# Minibinder design against CheD

The target is the probable chemoreceptor glutamine deamidase CheD from Bacillota.

Target sequence: MDYLVGIGEYRIADAPSTVTTRGLGSCVGVIIYDCSRRAGGLAHVMLPNSKDFSTFTNPYKFADLAVPALHRELCLKGCSYMQAKIAGGAKMFTFSSDRSGFDIGMRNIEQVRRVLSELGVPLVASDVGGSWGRTVILNTETGITQVRTVGRGESEL

Starting binder: MIKKILKEVKKARKEFEKSMKKIDKILEKSGNSKSNKALRMIFLAASSEVLAQFSEIEEILKKELQ

Backbone model:
């Protein structure tokens, strides 16, 4: 059972399932996993803060809404010993006003860290920043997170 | 044939980046209202995801050349 997570989506799963999100540029893949339950989830977060927007129809593209929702569903499933891992948040454009502070990837990383801290979920690993695209795969049976980085190979978190 | 396809994909990515740069300048000059800043954030985030997809396609094609 292999689940795919798109932009502004999240999904929880149990062993032996995998959960994958592809094409992380400035988006951040947020993993929360409980090894005692062998259950976890993955969110594909696009924007940091829903409060920057007057209206929206998809709440889960925002870090401040998606990460708490993922955490809450895992709590309802009986997960109580959760750890987080994150990947993504790249700066994909060379032309953008990098000096002006419009680095959406960095803002996503910062907000995800803040939300995880507020939820009391320890962030135990990260593979963030840079200028390259990433694919993230959570294996719920093992708790291993594989990160495939375009042009740089694979790593585990 | 795969070399020709990869070349066209790289060309398309470069044209996309060029267009995105022009659009970002338009959005930057549209004013500093909350709604204009929000639009620019969505545009940059979404365009970043498209670039990541181009990179993934290029990786797939490079593997087929092996």
């Amino acid at each position: 059972m292999d689940y795919l997570v798109g932009i502004g989506e999240y999904r929880i799963a149990d062993a032996p399932s995998t959960v994958t999100t592809r094409g992380l540029g400035s988006c951040v893949g947020v993993i929360i996993y409980d090894c005692s339950r062998r259950a976890g989830g993955l969110a594909h977060v696009m924007l940091p803060n829903s409060k920057d927007f007057s209206t929206f129809t998809n709440p889960y593209k925002f870090a401040d809404l998606a990460v708490p929702a993922l955490h809450r569903e895992l709590c309802l499933k009986g997960c109580s010993y959760m750890q987080a891992k994150i990947a993504g948040g790249a700066k994909m454009f060379t032309f953008s006003s990098d000096r002006s502070g419009f680095d959406i990837g960095m803002r996503n990383i910062e907000q995800v860290r803040r939300v995880l801290s507020e939820l009391g979920v320890p962030l135990v690993a990260s593979d963030v920043g840079g200028s390259w695209g990433r694919t993230v795969i959570l294996n719920t049976e093992t708790g291993i997170t594989q990160v495939r980085t375009v042009g740089r190979g694979e790593s585990e978190l | 044939m795969i070399k020709k396809i990869l070349k066209e994909v790289k060309k398309a990515r470069k044209e996309f980046e060029k267009s995105m740069k022009k659009i970002d300048k338009i959005l930057e000059k549209s004013g500093n209202s909350k709604s204009n800043k929000a639009l620019r954030m969505i545009f940059l985030a979404a365009s970043s995801e498209v670039l990541a997809q181009f990179s993934e396609i290029e990786e797939i094609l490079k593997k087929e050349l092996q």

All structures here, and every gain, loss or tie, are computed estimates rather than measurements.

## The target's S26 loop and F95 patch

As a result of K21E+A38G+S48A, predicted affinity decreases. In the starting binder, K21 rests on the target's F95 and A38 on its F53, while S48 hydrogen-bonds to its S26 and touches M92. Alanine lacks serine's hydroxyl, but the mutant cannot be placed reliably on the target, so no single change can be blamed.

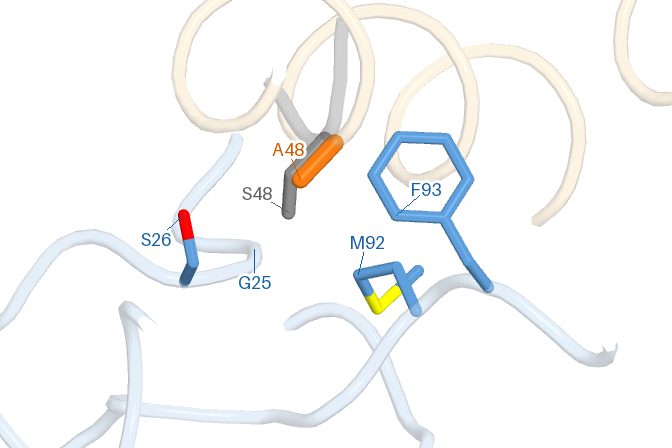
S48A beside the target's S26, M92 and F93, with the old side chain gray, the new one orange and target residues blue. Here and below, any dashes link polar atoms that lie close in one sampled model; the text goes by what most predictions agree on, which may be fewer bonds.

The K34N+R40L+S48K mutant compromises predicted affinity. Binder K34 originally hydrogen-bonds to the backbone of target K51, and binder R40 lies against target F102. A long, charged lysine may fit poorly where S48 sits, although the complex is too uncertain to show it.

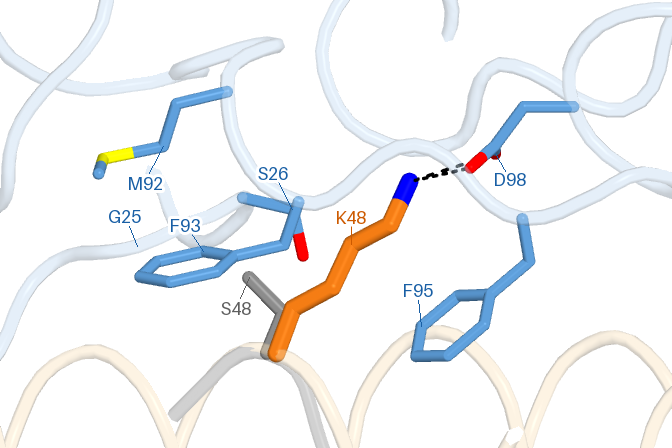
S48K near the target's S26, M92, F93 and F95.

In the modelled complex, E17W+K21H binds about as favorably as the working design, which remains the starting sequence. Binder E17 only grazes the target's F95, whereas tryptophan covers both F93 and F95. Histidine keeps the contact K21 makes with F95. The extra aromatic contact brings no clear benefit.

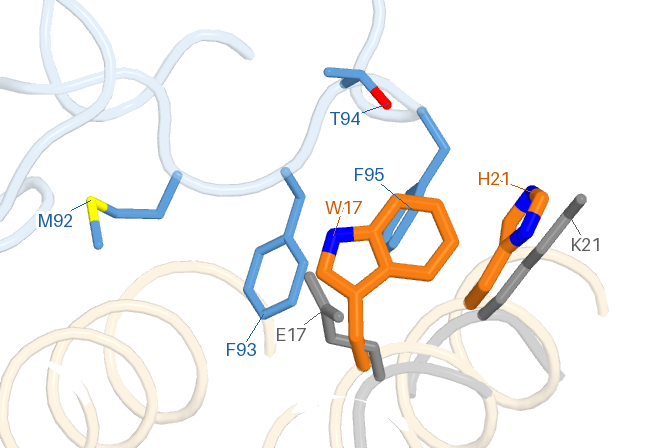
E17W+K21H beside the target's F93 and F95.

E49I+Q53P in the binder weakens predicted binding, and no dependable binding mode emerges. Binder E49 originally hydrogen-bonds to the target's H44 and to the backbone of G25, S26 and C27, which an isoleucine side chain cannot do. Binder Q53 makes little contact, but proline there could distort helix 2.

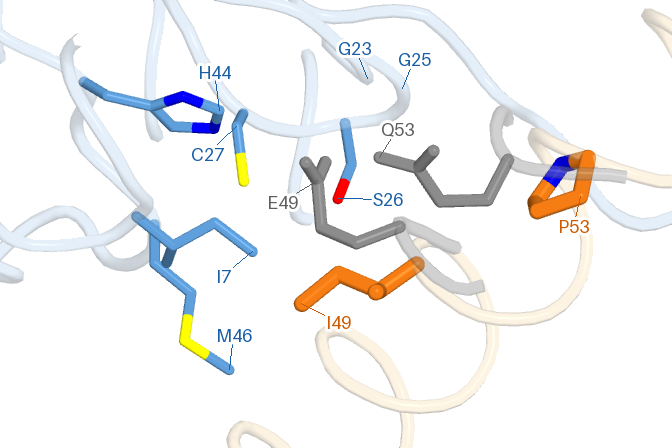
E49I+Q53P near the target's G25, S26, C27 and H44.

L44V+E49D+A52F is computed to be destabilizing for binding, again leaving the binder's placement uncertain. Valine shortens the side chain that meets target F102, and aspartate may be too short for the hydrogen bonds of binder E49. Phenylalanine could also crowd the spot where binder A52 faces target G23.

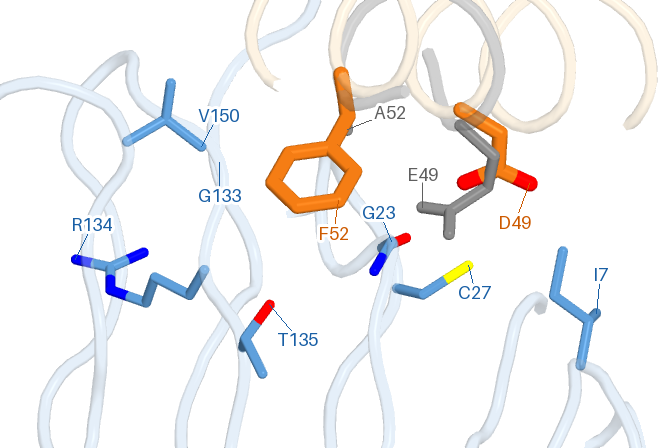
E49D+A52F near the target's G23, C27 and G133.

## Around the target's G133 and R22

The predicted outcome of A38G+S55Q is a more stable complex, and this mutant becomes the working design. Binder S55 merely touches the target's V150, while glutamine keeps that contact and hydrogen-bonds to the backbone of S131 and G133. Its longer reach and amide plausibly explain the gain, since G38 almost loses touch with target F53 and binder E49 gives up its bond to the target's S26 backbone.

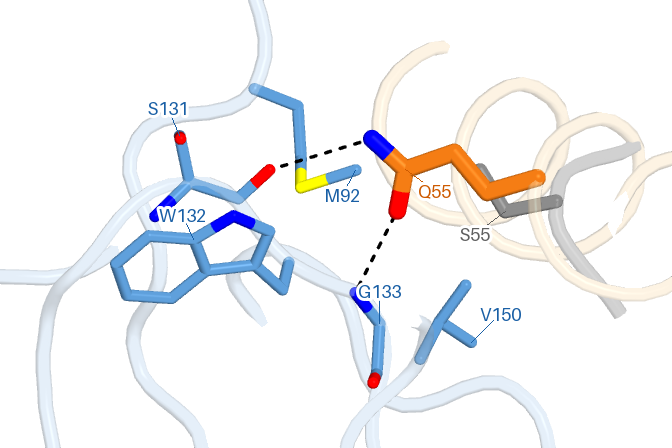
S55Q beside the target's S131, G133 and V150.

With R40E+E56D, predicted affinity falls. Binder position 40 trades a like charge near the target's R99 for a salt bridge, and D56 retains the salt bridge to target R22. Despite this sensible charge pairing, binder Q55 loses its bond to target S131, and binder K34 and L44 lose contact with target D52 and F95, respectively. Those losses may outweigh the new bonds.

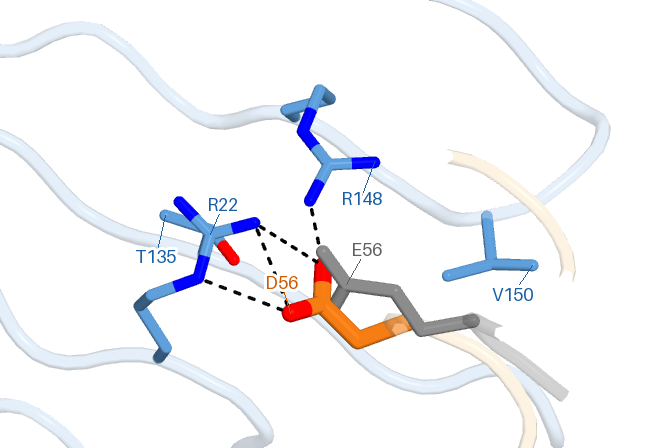
E56D beside the target's R22.

The S47A+A52V mutant boosts predicted affinity and is carried forward. Binder A47 meets the target's F93 as serine does, but without a polar hydroxyl. Binder V52 extends alanine's contact with target G23 to M92 and G133, suggesting that a small branched side chain fills the space better. The gain comes even though binder S48 loses its hydrogen bonds to target S26, and E49 its bond to target G25.

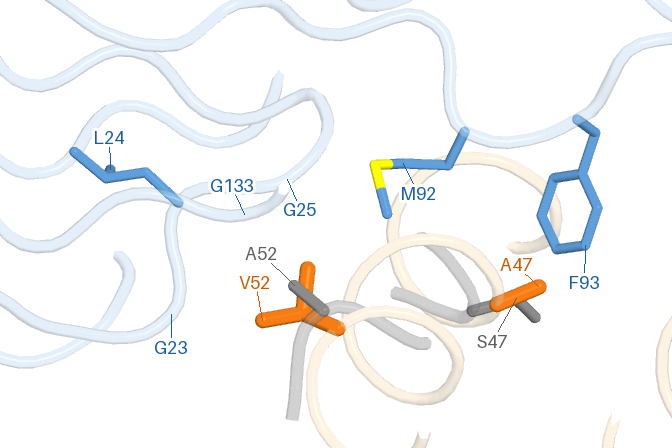
S47A+A52V among the target's G23, M92, F93 and G133.

## The target's F102 flank

Modelled with the target, L27F+K37N+A46S binds more favorably and takes over as the working design. Binder position 27 has no lasting target contact with either residue, N37 touches target F102 as lysine does, and position 46 still just brushes target M46. Binder E49 recovers its bond to the target's G25 backbone but leaves I7. These contacts do not clearly explain the improvement.

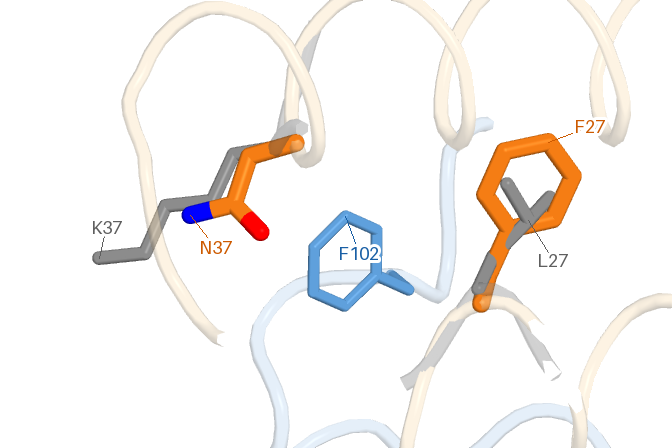
L27F+K37N with the target's F102.

K34H+N37Y weakens predicted binding and is dropped. Binder Y37 keeps the target's F102 while adding contact with D52 and a hydrogen bond to R107. Binder H34, however, bonds to the target's backbone at D52 instead of K51 and no longer touches F53. That shift, or binder Q55 leaving target V150, may cancel what tyrosine adds.

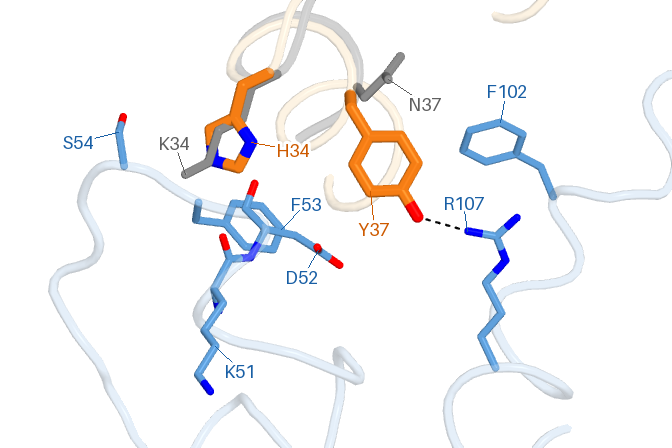
K34H+N37Y near the target's K51, D52, F102 and R107.

## The target's M92, F93 and M46

A47L+Q55M is predicted to be strongly destabilizing for binding. Binder L47 still meets the target's F93, but with far more bulk than alanine. Methionine cannot reproduce glutamine's hydrogen bonds to target S131 and G133, and it abandons W132 and V150 for M92. Binder E49 regains a bond to target H44 while losing the one to G25. The missing amide and crowding near target F93 are both plausible causes.

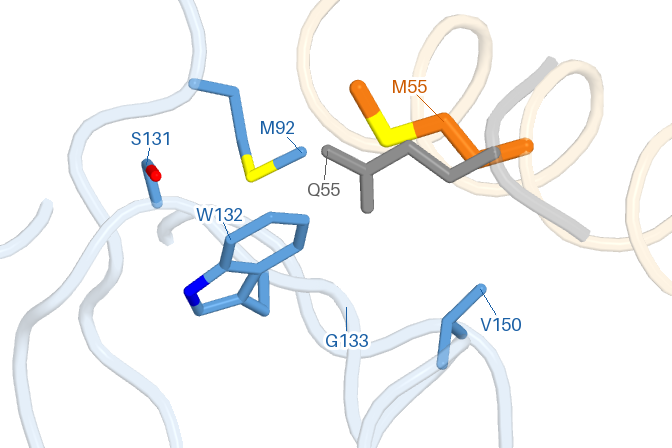
Q55M near the target's M92, S131, W132, G133 and V150.

The computed outcome of A45S+A47M+Q55S is a less stable complex. Binder S45 adds hydrogen bonds to the target's S26 and M46 backbone, and binder M47 stays on target F93. Serine at binder position 55 loses glutamine's backbone bonds and scarcely reaches target V150. Like the previous mutant, this one enlarges position 47 while removing Q55, so the two effects cannot be separated.

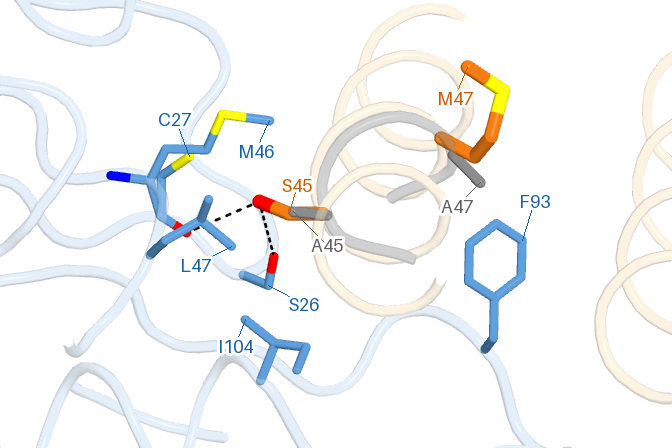
A45S+A47M near the target's S26, M46 and F93.

After S30A+I42L, predicted affinity holds, and the working design is kept. Binder position 30 has no persistent target contact either way. Binder L42 keeps isoleucine's contact with the target's F53 and adds M46, while binder M41 slips off F53, apparently an even exchange.

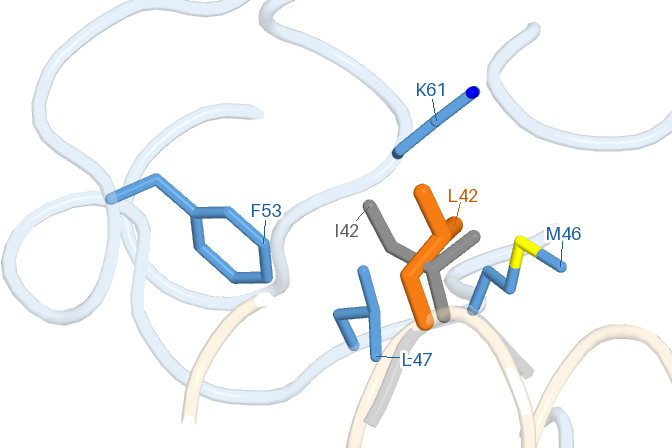
I42L beside the target's M46 and F53.

The L51I+V52A mutant compromises predicted affinity. Binder I51 meets the target's M92 and F93 just as leucine does, but A52 retains only G23, giving up valine's contacts with M92 and G133. Binder Q55 also leaves target W132. The result supports valine's role in filling space, though isoleucine's different shape may contribute.

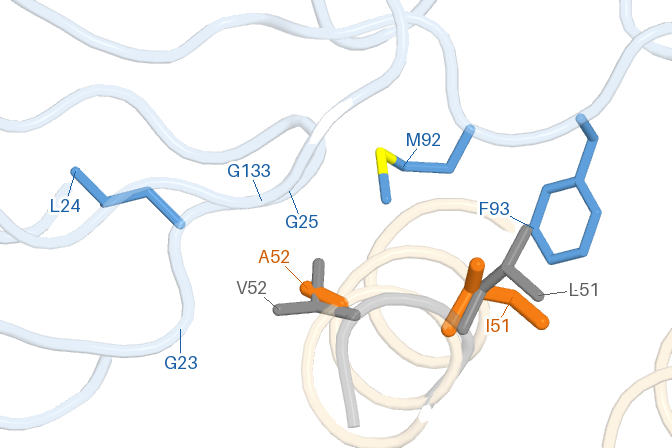
L51I+V52A among the target's G23, M92, F93 and G133.

## The edge near the target's V150

In the modelled complex, E8I+I42L+E59S binds about as favorably as the working design and is not adopted. Binder position 8 makes no steady target contact before or after, and L42 again preserves contact with target F53. Binder S59 only skims the target's V150 and G151, where glutamate rests on V150.

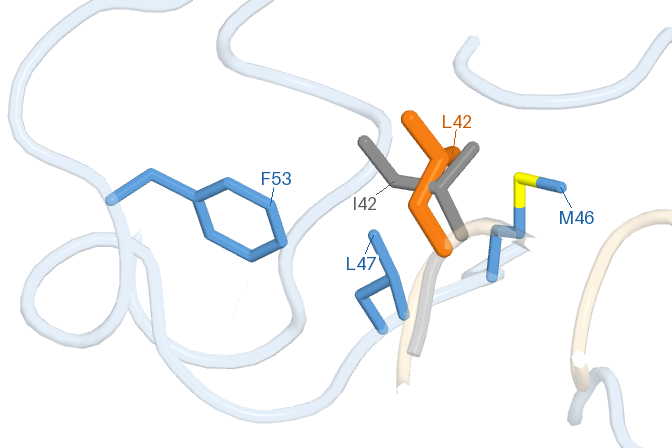
I42L with the target's M46, L47 and F53.

N32D+E59S leaves predicted binding much as it is, so the working design stands. Binder position 32 lies in the loop between the helices, without regular target contact. Serine at 59 again largely releases the target's V150, which binder E56 now touches. Both E59S mutants suggest that the glutamate contributes little.

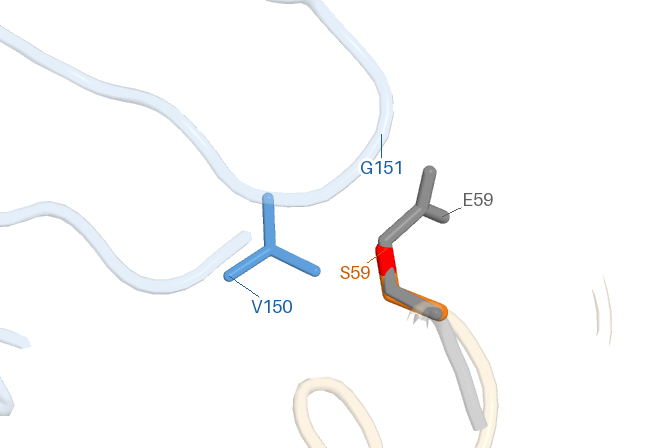
E59S near the target's V150 and G151.

## The whole interface

The best design carries L27F+K37N+A38G+A46S+S47A+A52V+S55Q. It is predicted to bind far better than the starting sequence, with a confidently modelled interface.

Final binder: MIKKILKEVKKARKEFEKSMKKIDKIFEKSGNSKSNNGLRMIFLASASEVLVQFQEIEEILKKELQ

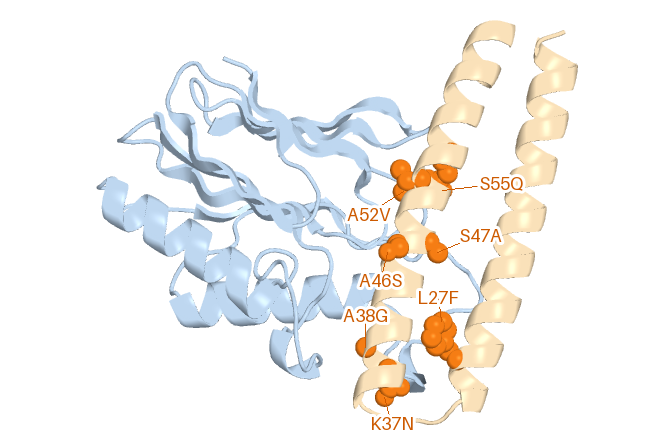
The final complex, with the target pale blue, the binder pale orange and side chains that differ from the start shown as orange spheres.

The predictions favor a largely nonpolar face on helix 2, with helix 1 helping to cover the target's F93 and F95 through residues such as F16 and M20. Binder M41 and L44 meet the target's F102 and I104, and binder L51 meets its M92 and F93. Binder position 42 accepts isoleucine or leucine against target F53. Size appears to matter in the middle of helix 2, where the favored design has alanine at 47 and valine at 52.

The favored polar residues on the binder are Q55, reaching the backbone of target S131 and G133, and E49, bonding to the backbone of target G25. Binder K34 bonds to the backbone of target K51, and binder E56 pairs with target R22. Position 59 tolerates a shorter side chain.

The predictions argue against replacing binder E49 or Q55, enlarging position 47, placing lysine at 48, putting phenylalanine or alanine at 52, or introducing proline into helix 2. Each of these is tested only alongside other changes, so the individual assignments remain inferences. Added hydrogen bonds or salt bridges do not guarantee a predicted gain, as several mutants acquire them while losing established contacts and fare worse.